A minibinder against a Pentapetalae 3'-5' exonuclease

The starting design is a 75-residue minibinder that lays its second helix across a 3'-5' exonuclease from Pentapetalae.

Target sequence: MKFGGNIVYCRTFQEVEKATSQIFKLLEAKKRELGRAVLGLDIEYKPTFKRGAPLNKASVMQICGDMTHSYVLHIFHSGIPDSLKCLLEDSSSTKVGVGIHNDARKVFRDHRVSVSSVQDLSDLANQKLAGVSKRWSLASLVETLTGEHLSKSKKIRLGNWEAEFLSEPQLKYAATDAFASWHLYEVLNSMTDLSESQKQH

Starting design: QEEEAEIVIVEDEEELARAAQDPDHIIIVLVDDGSSSIVVSDDDDDDNFVFKVRPSDIDPDLIEQLAEFGAYAFK

Predicted starting complex, target first:
Amino acid sequence: MKFGGNIVYCRTFQEVEKATSQIFKLLEAKKRELGRAVLGLDIEYKPTFKRGAPLNKASVMQICGDMTHSYVLHIFHSGIPDSLKCLLEDSSSTKVGVGIHNDARKVFRDHRVSVSSVQDLSDLANQKLAGVSKRWSLASLVETLTGEHLSKSKKIRLGNWEAEFLSEPQLKYAATDAFASWHLYEVLNSMTDLSESQKQH
Amino acid sequence: QEEEAEIVIVEDEEELARAAQDPDHIIIVLVDDGSSSIVVSDDDDDDNFVFKVRPSDIDPDLIEQLAEFGAYAFK
């Protein structure tokens, strides 16, 4: 799976404000059309792995809510404008991803911004899919639900997310993960819940 | 947290082989000499993250970094 729409790469405070405004307009349209507003959310940070080194902050935030735009916000350079803080704290939109609670904790720890109204995709998959409950990765969900392969490139994940500019592989990876999170939510949400009459045995 | 990759510490080749059977393991290999390093395969998304760490380089900050990376890498 690779995101086939437009990747909106934002590095400046003003660019992030503009992207956030576009996302709010998208959410208003989604609420009107579907009665729900959902954003795929993901983060990247630069791992260090050196004795005595501090944890690095979340330096990239990716947001996707449709098939046409995936936003890659390089918050290491831009910071987090008040409008983006408002978007993340807005409980009228649901933020979705695998491990979304961990991402929300890191964003709060690193930037003192709360991410409100989260839904873990692994939890949702266990509610919607038959079988024994398990810990779903994003890649395993993509393969199971779409038959496509999602790359988990180790070199990209270990890369420098604090660089002055992200590389094209980093941008494609980051944009695709947020898109996959949104897309898989819409797929899972369209499925009938497992019968509530099913009991643990 | 059940959303993290499991961190497994090994001291020899036999333990490494067993730990590597689950590609979601982050493996720490204790080494006597040399510097700490990361061993990553170029060719396969299913290979483990392997860290070669001197015992003297293990400290609370490194453990916290590895735990955070485990949550990130599982995704």

All structures and effects on binding described here are computed predictions, not laboratory measurements.

Binder Leu62, Leu66 and Phe69 on that helix gather around target Phe49, joined by binder Ile38 and Phe51. Further along, binder Tyr72 reaches target Glu44 and Arg157. An acidic binder loop and the third strand lie against the region around target Lys154. Each variant is made from the best design so far, the incumbent, and compared with it.

Phe69Leu ranks worse than the starting design. The phenylalanine rests against target Pro47, Phe49 and Leu158, while the variant has no reliably predicted position on the target. Leucine is also hydrophobic, but is probably too small to span that patch.

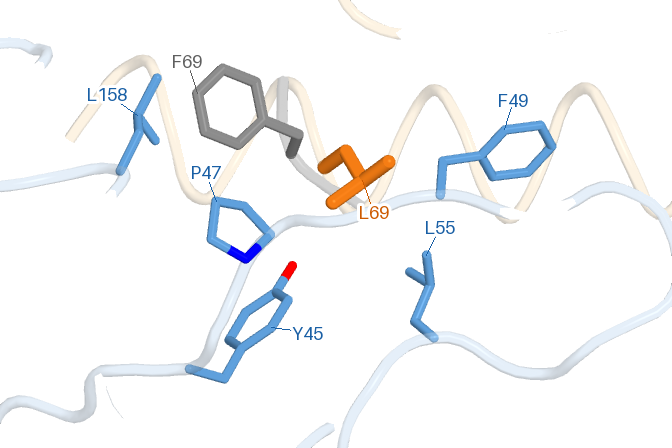
Phe69Leu, with the old side chain in gray, the new one in orange, and target residues including Pro47, Phe49 and Leu158 in blue. In every panel, a dashed line is a polar contact in that particular model; some don't hold up in repeat predictions, and the text doesn't count them.

With Ala71Ile, predicted binding is reduced. This helix alanine only grazes target Asn102, and the variant's placement is uncertain. A branched side chain may crowd the site or suit the helix less well.

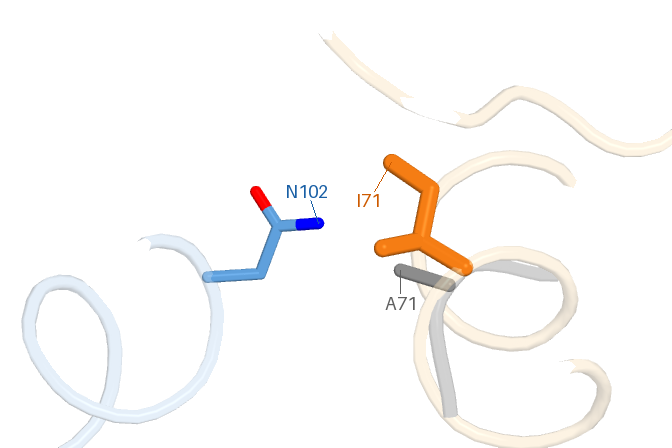
Ala71Ile beside target Asn102.

Asp61Thr comes out ahead in the prediction and becomes the incumbent. Both residues touch target Gly52 from the early part of the helix, but threonine, whose hydroxyl can donate a hydrogen bond, also bonds to its backbone. That may steady the target loop. Binder Gln65 also gains contact with target Phe49, and binder Asn48 a backbone hydrogen bond to target Lys154.

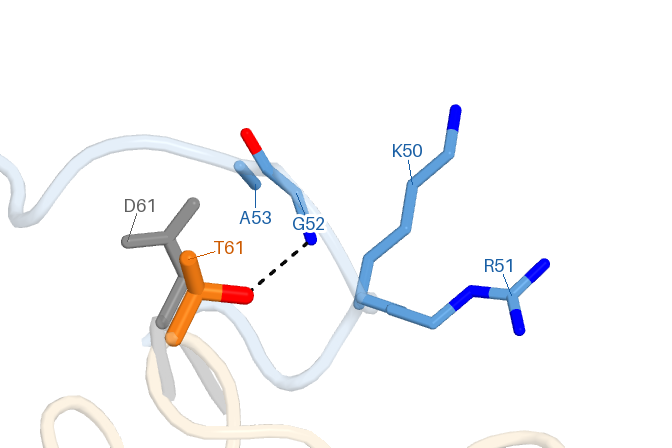
Asp61Thr with target Lys50 through Ala53.

Thr61Glu ranks far worse. Threonine's bond to target Gly52 gives way to an uncertain complex. Glutamate cannot donate such a bond, and its extra length may explain why it is tolerated less well than the original aspartate.

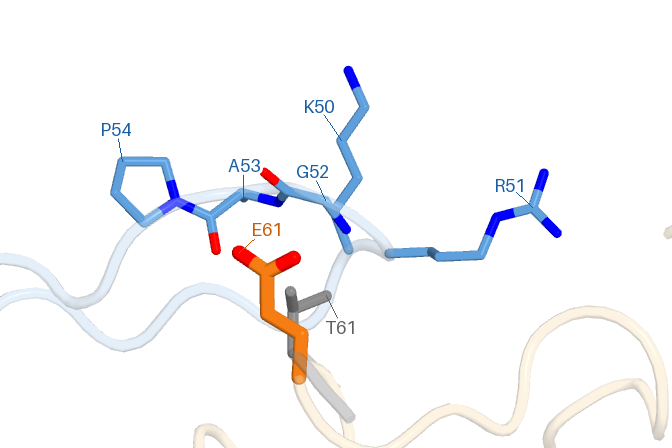
Thr61Glu laid onto the earlier pose, with target Lys50 through Pro54.

The modelled interaction gets much weaker with Val40Pro/Gln65Asn. Loop residue Val40 has no consistent partner, whereas Gln65 in the helix bonds to the backbone of target Lys50 and Ala53. No dependable pose emerges. The shorter amide may fall short, though proline could also distort the binder loop.

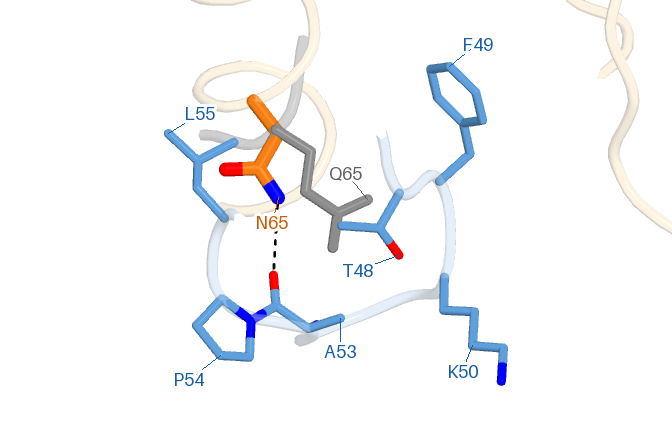
Gln65Asn with target Thr48 through Leu55.

Phe51Leu/Ala73Asp comes out far behind in the prediction. Binder Phe51, on the third strand, touches target Phe49, and the backbone of helix residue Ala73 bonds to target Arg157. The variant cannot be placed reliably, and either the lost ring or the added charge could be responsible.

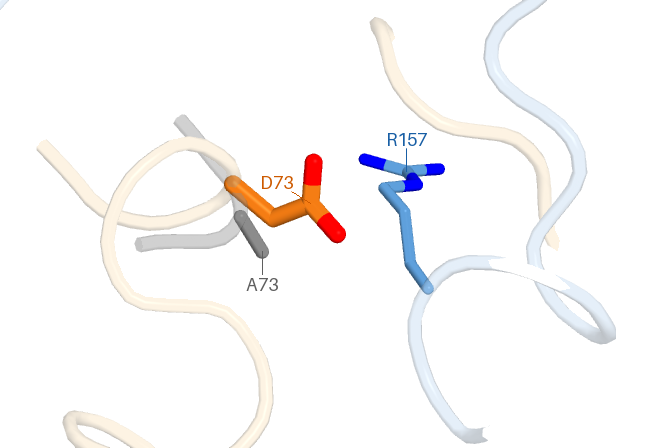
Ala73Asp laid onto the earlier pose, beside target Arg157.

Phe74Trp leaves predicted binding essentially unchanged, so Phe74 stays. At the helix end, phenylalanine touches target Val98, Arg135 and Trp136. Tryptophan trades Val98 for Ser137, apparently an even exchange.

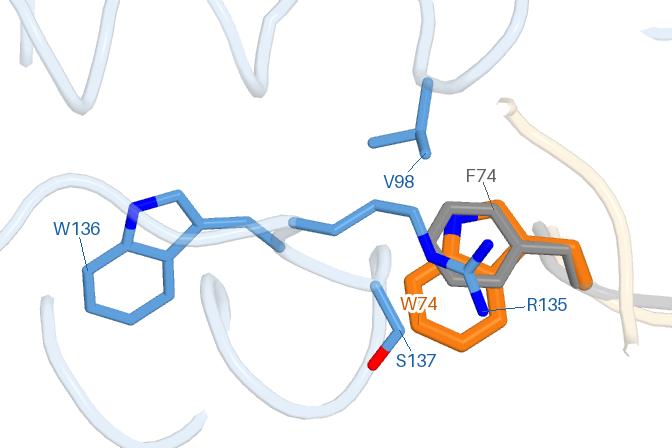
Phe74Trp with target Val98, Arg135, Trp136 and Ser137.

Glu2Arg/Asp59Asn/Glu68Lys sharply reduces predicted binding. In the binder's loops, Glu2 has no steady partner and Asp59 touches target Arg51, while Glu68 on the helix forms salt bridges with target Lys106 and Arg109. Lysine would face two like charges there, a plausible but unisolated reason why the variant finds no settled pose.

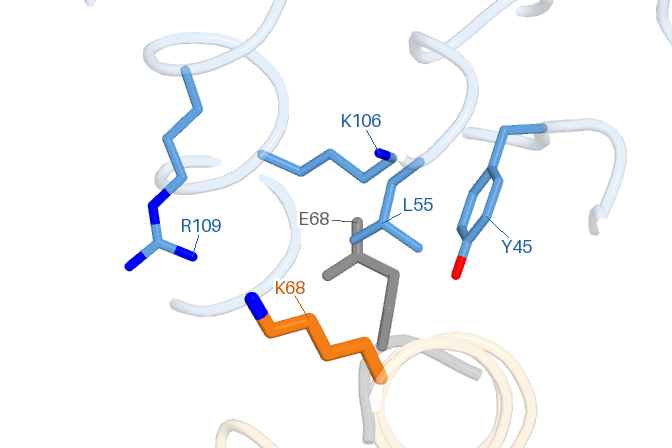
Glu68Lys with target Tyr45, Leu55, Lys106 and Arg109.

Ile38Leu/Asp59Ser/Phe74Tyr ranks worse. Leucine at loop position 38 keeps target Leu158 but loses target Phe49, and serine still touches target Arg51. Tyrosine only brushes target Arg135 and Lys152, giving up the phenylalanine's packing. Either loss of packing could account for the decline.

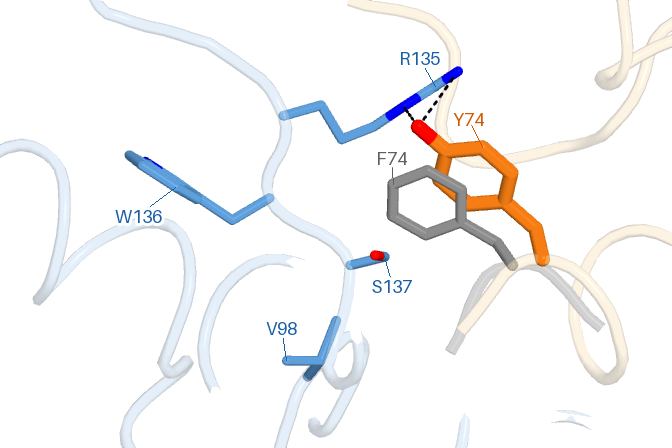
Phe74Tyr with target Val98, Arg135, Trp136 and Ser137.

Predicted binding improves with Asp24Gly/Gly34Ser/Leu66Val, and all three mutations carry forward. Loop positions 24 and 34 make no consistent target contact before or after, and valine touches target Phe49 as leucine did. The acidic loop rearranges, with Asp43, Asp44 and Asp46 gaining hydrogen bonds to target Lys154 as Asp47 loses its own. Binder Phe74 leaves target Arg135 and Trp136. These contacts do not reveal which mutation helps.

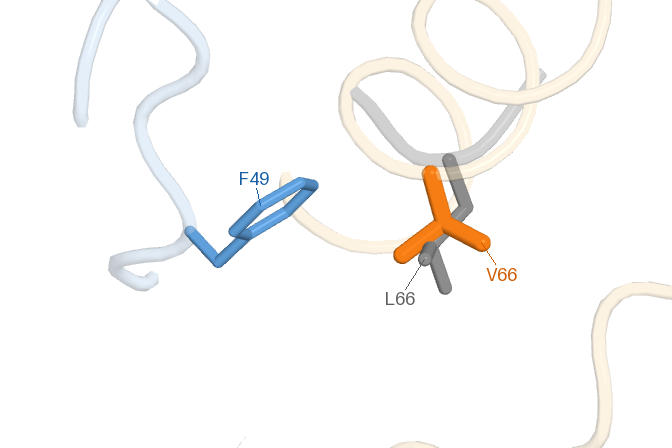
Leu66Val beside target Phe49.

Glu2Asp/Asp47Ser/Phe49Lys ranks far worse. In the incumbent, Glu2 skims target Arg105, Asp47 pairs with target Lys152, and the binder's own Phe49, on the third strand, lies against target Lys154, Arg157 and Leu158. The variant's placement is unresolved. Removing an acid and replacing a ring with a positive charge probably suits this basic patch poorly.

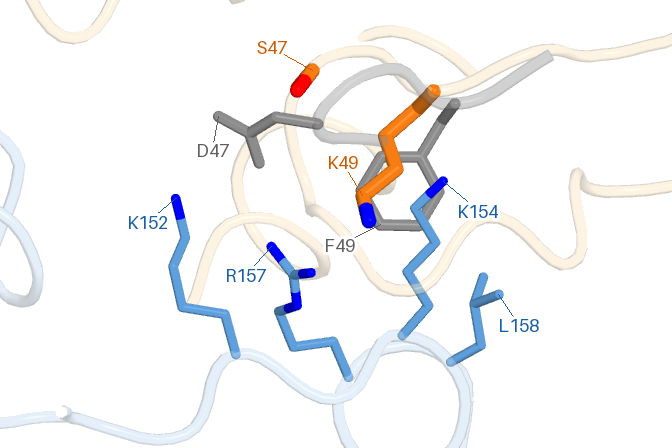
Phe49Lys and Asp47Ser laid onto the earlier pose, with target Lys152, Lys154, Arg157 and Leu158.

Ser56Leu/Phe69Asp makes the modelled interaction much weaker. Loop residue Ser56 bonds to target Arg51 through its backbone, which leucine could in principle also do. Aspartate at 69 would put a charge against target Pro47, Phe49 and Leu158, making it the likelier reason that no credible complex forms.

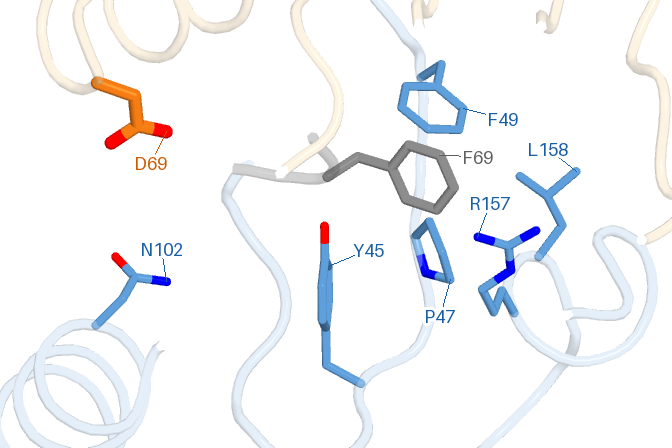
Phe69Asp laid onto the earlier pose, with target Tyr45, Pro47, Phe49 and Leu158.

The modelled interaction gets stronger with Glu3Ile/Phe49Tyr, the new incumbent. Near the binder's N terminus, Glu3 sits close to the like charge of target Asp120. Isoleucine removes that pairing, nestles against target Gly99 and Arg135, and bonds through its backbone to target Asn102. Binder Tyr49 still touches target Lys154 and Leu158 and now hydrogen bonds to Arg157. Elsewhere, binder Val40 reaches target Phe49, while binder Asp46 loses a salt bridge to target Lys154. Either mutation, or both, may supply the gain.

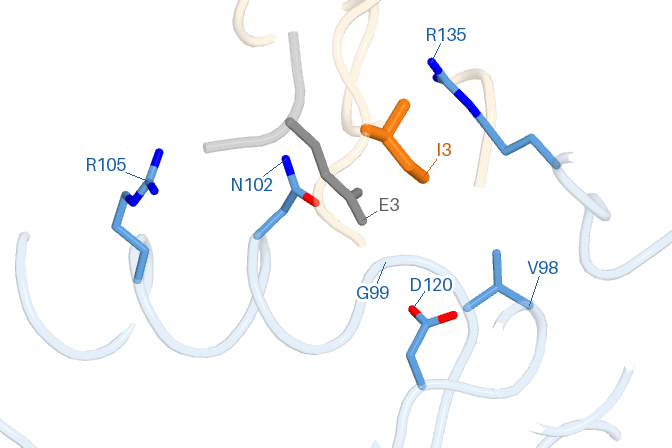
Glu3Ile with target Gly99, Asn102, Asp120 and Arg135.

Gln65Asn alone comes out far behind in the prediction. Asparagine keeps the bond to target Ala53 and contact with Leu55, but loses the Lys50 backbone bond and packing against target Phe49. Binder Glu68 also loses target Tyr45, and binder Tyr72 its bond to target Trp161, although binder Asp59 gains a bond to target Gly52. Glutamine's extra methylene seems necessary to bridge the loop.

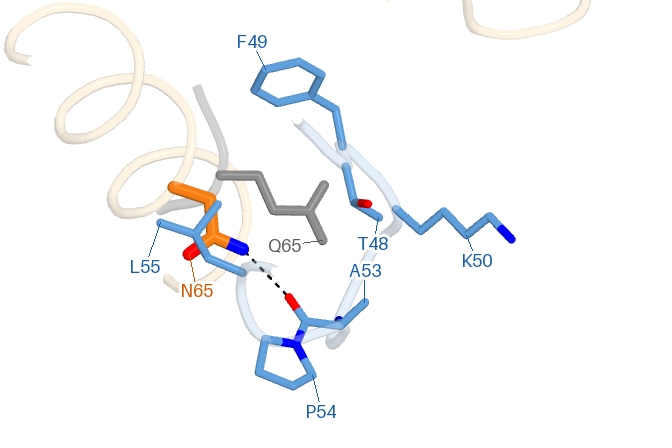
Gln65Asn with target Phe49, Lys50, Ala53 and Leu55.

Asp42Leu/Asp44Ala/Gln65Asn ranks worse. Asparagine again holds only target Ala53 and Leu55, and binder residues 59, 61 and 62 lose interactions with the same loop. In the acidic loop, Ala44 gives up target Ser153 and Lys154, while Leu42 settles against target Leu158, which aspartate only grazed. That packing may partly offset the cost of Gln65Asn.

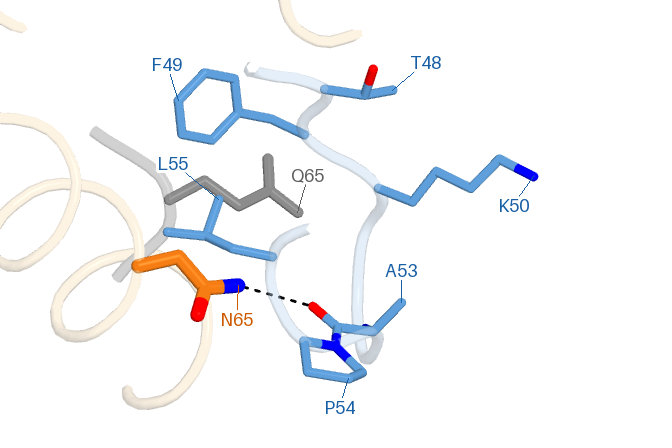
Gln65Asn beside target Thr48 through Leu55.

Predicted binding is greatly reduced by Val66Pro. Valine touches target Phe49, and the variant has no trustworthy pose. Since leucine and valine both fit here, the likely cause is proline disrupting the helix through its missing backbone hydrogen bond donor.

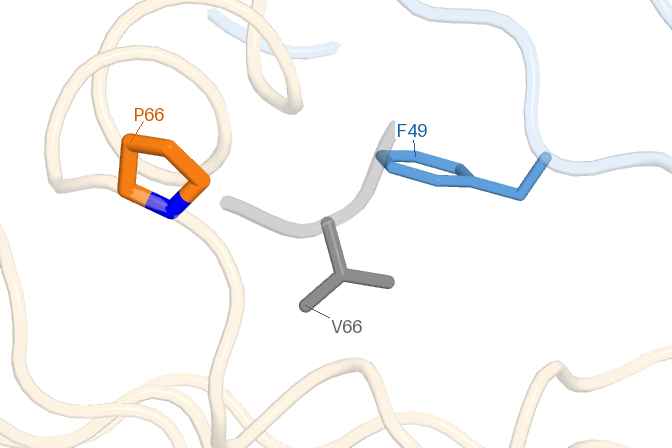
Val66Pro laid onto the earlier pose, beside target Phe49.

Gln65Asn/Ala71Glu ranks far worse. It shortens the glutamine that bridges target Lys50 and Ala53 and enlarges the alanine beside target Asn102, leaving the binder's position uncertain. Gln65Asn is costly enough alone that the glutamate's share cannot be judged.

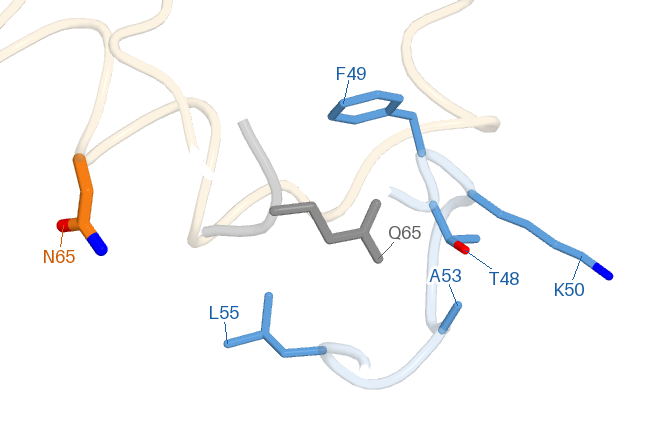
Gln65Asn laid onto the earlier pose, with target Phe49, Lys50, Ala53 and Leu55.

The best design overall carries Glu3Ile/Asp24Gly/Gly34Ser/Phe49Tyr/Asp61Thr/Leu66Val. It ranks far better than the start and has a confidently predicted interface.

Final design: QEIEAEIVIVEDEEELARAAQDPGHIIIVLVDDSSSSIVVSDDDDDDNYVFKVRPSDIDPTLIEQVAEFGAYAFK

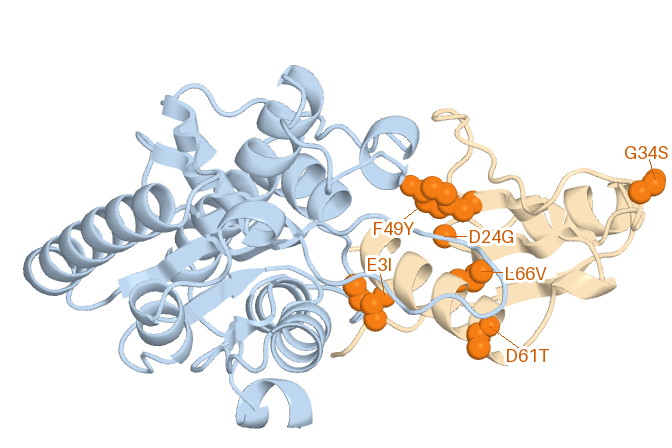
The final complex, with the target in pale blue, the binder in pale orange and side chains that differ from the start as orange spheres.

The predictions favor an unbroken helix that surrounds target Phe49 with hydrophobic side chains, including a phenylalanine at binder position 69 and aliphatic residues at 62 and 66. The neighbouring target backbone wants hydrogen bond donors of suitable reach, threonine at 61 and glutamine at 65. Alanine is preferred to isoleucine at 71, while 74 accepts phenylalanine or tryptophan.

Less certainly, because the evidence comes from combined mutations, they favor an acid at 68 facing target Lys106 and Arg109, a hydrophobic residue at 3, and an aromatic at binder position 49 with an acidic loop beside target Lys152 and Lys154. Binder Tyr72 and Lys75, the latter pairing with target Asp42 and Asp103, keep their main contacts but are untested. The changes to avoid are shortening Gln65, shrinking or charging Phe69, glutamate at 61, proline at 66, and probably positive charge opposite the target's basic patches.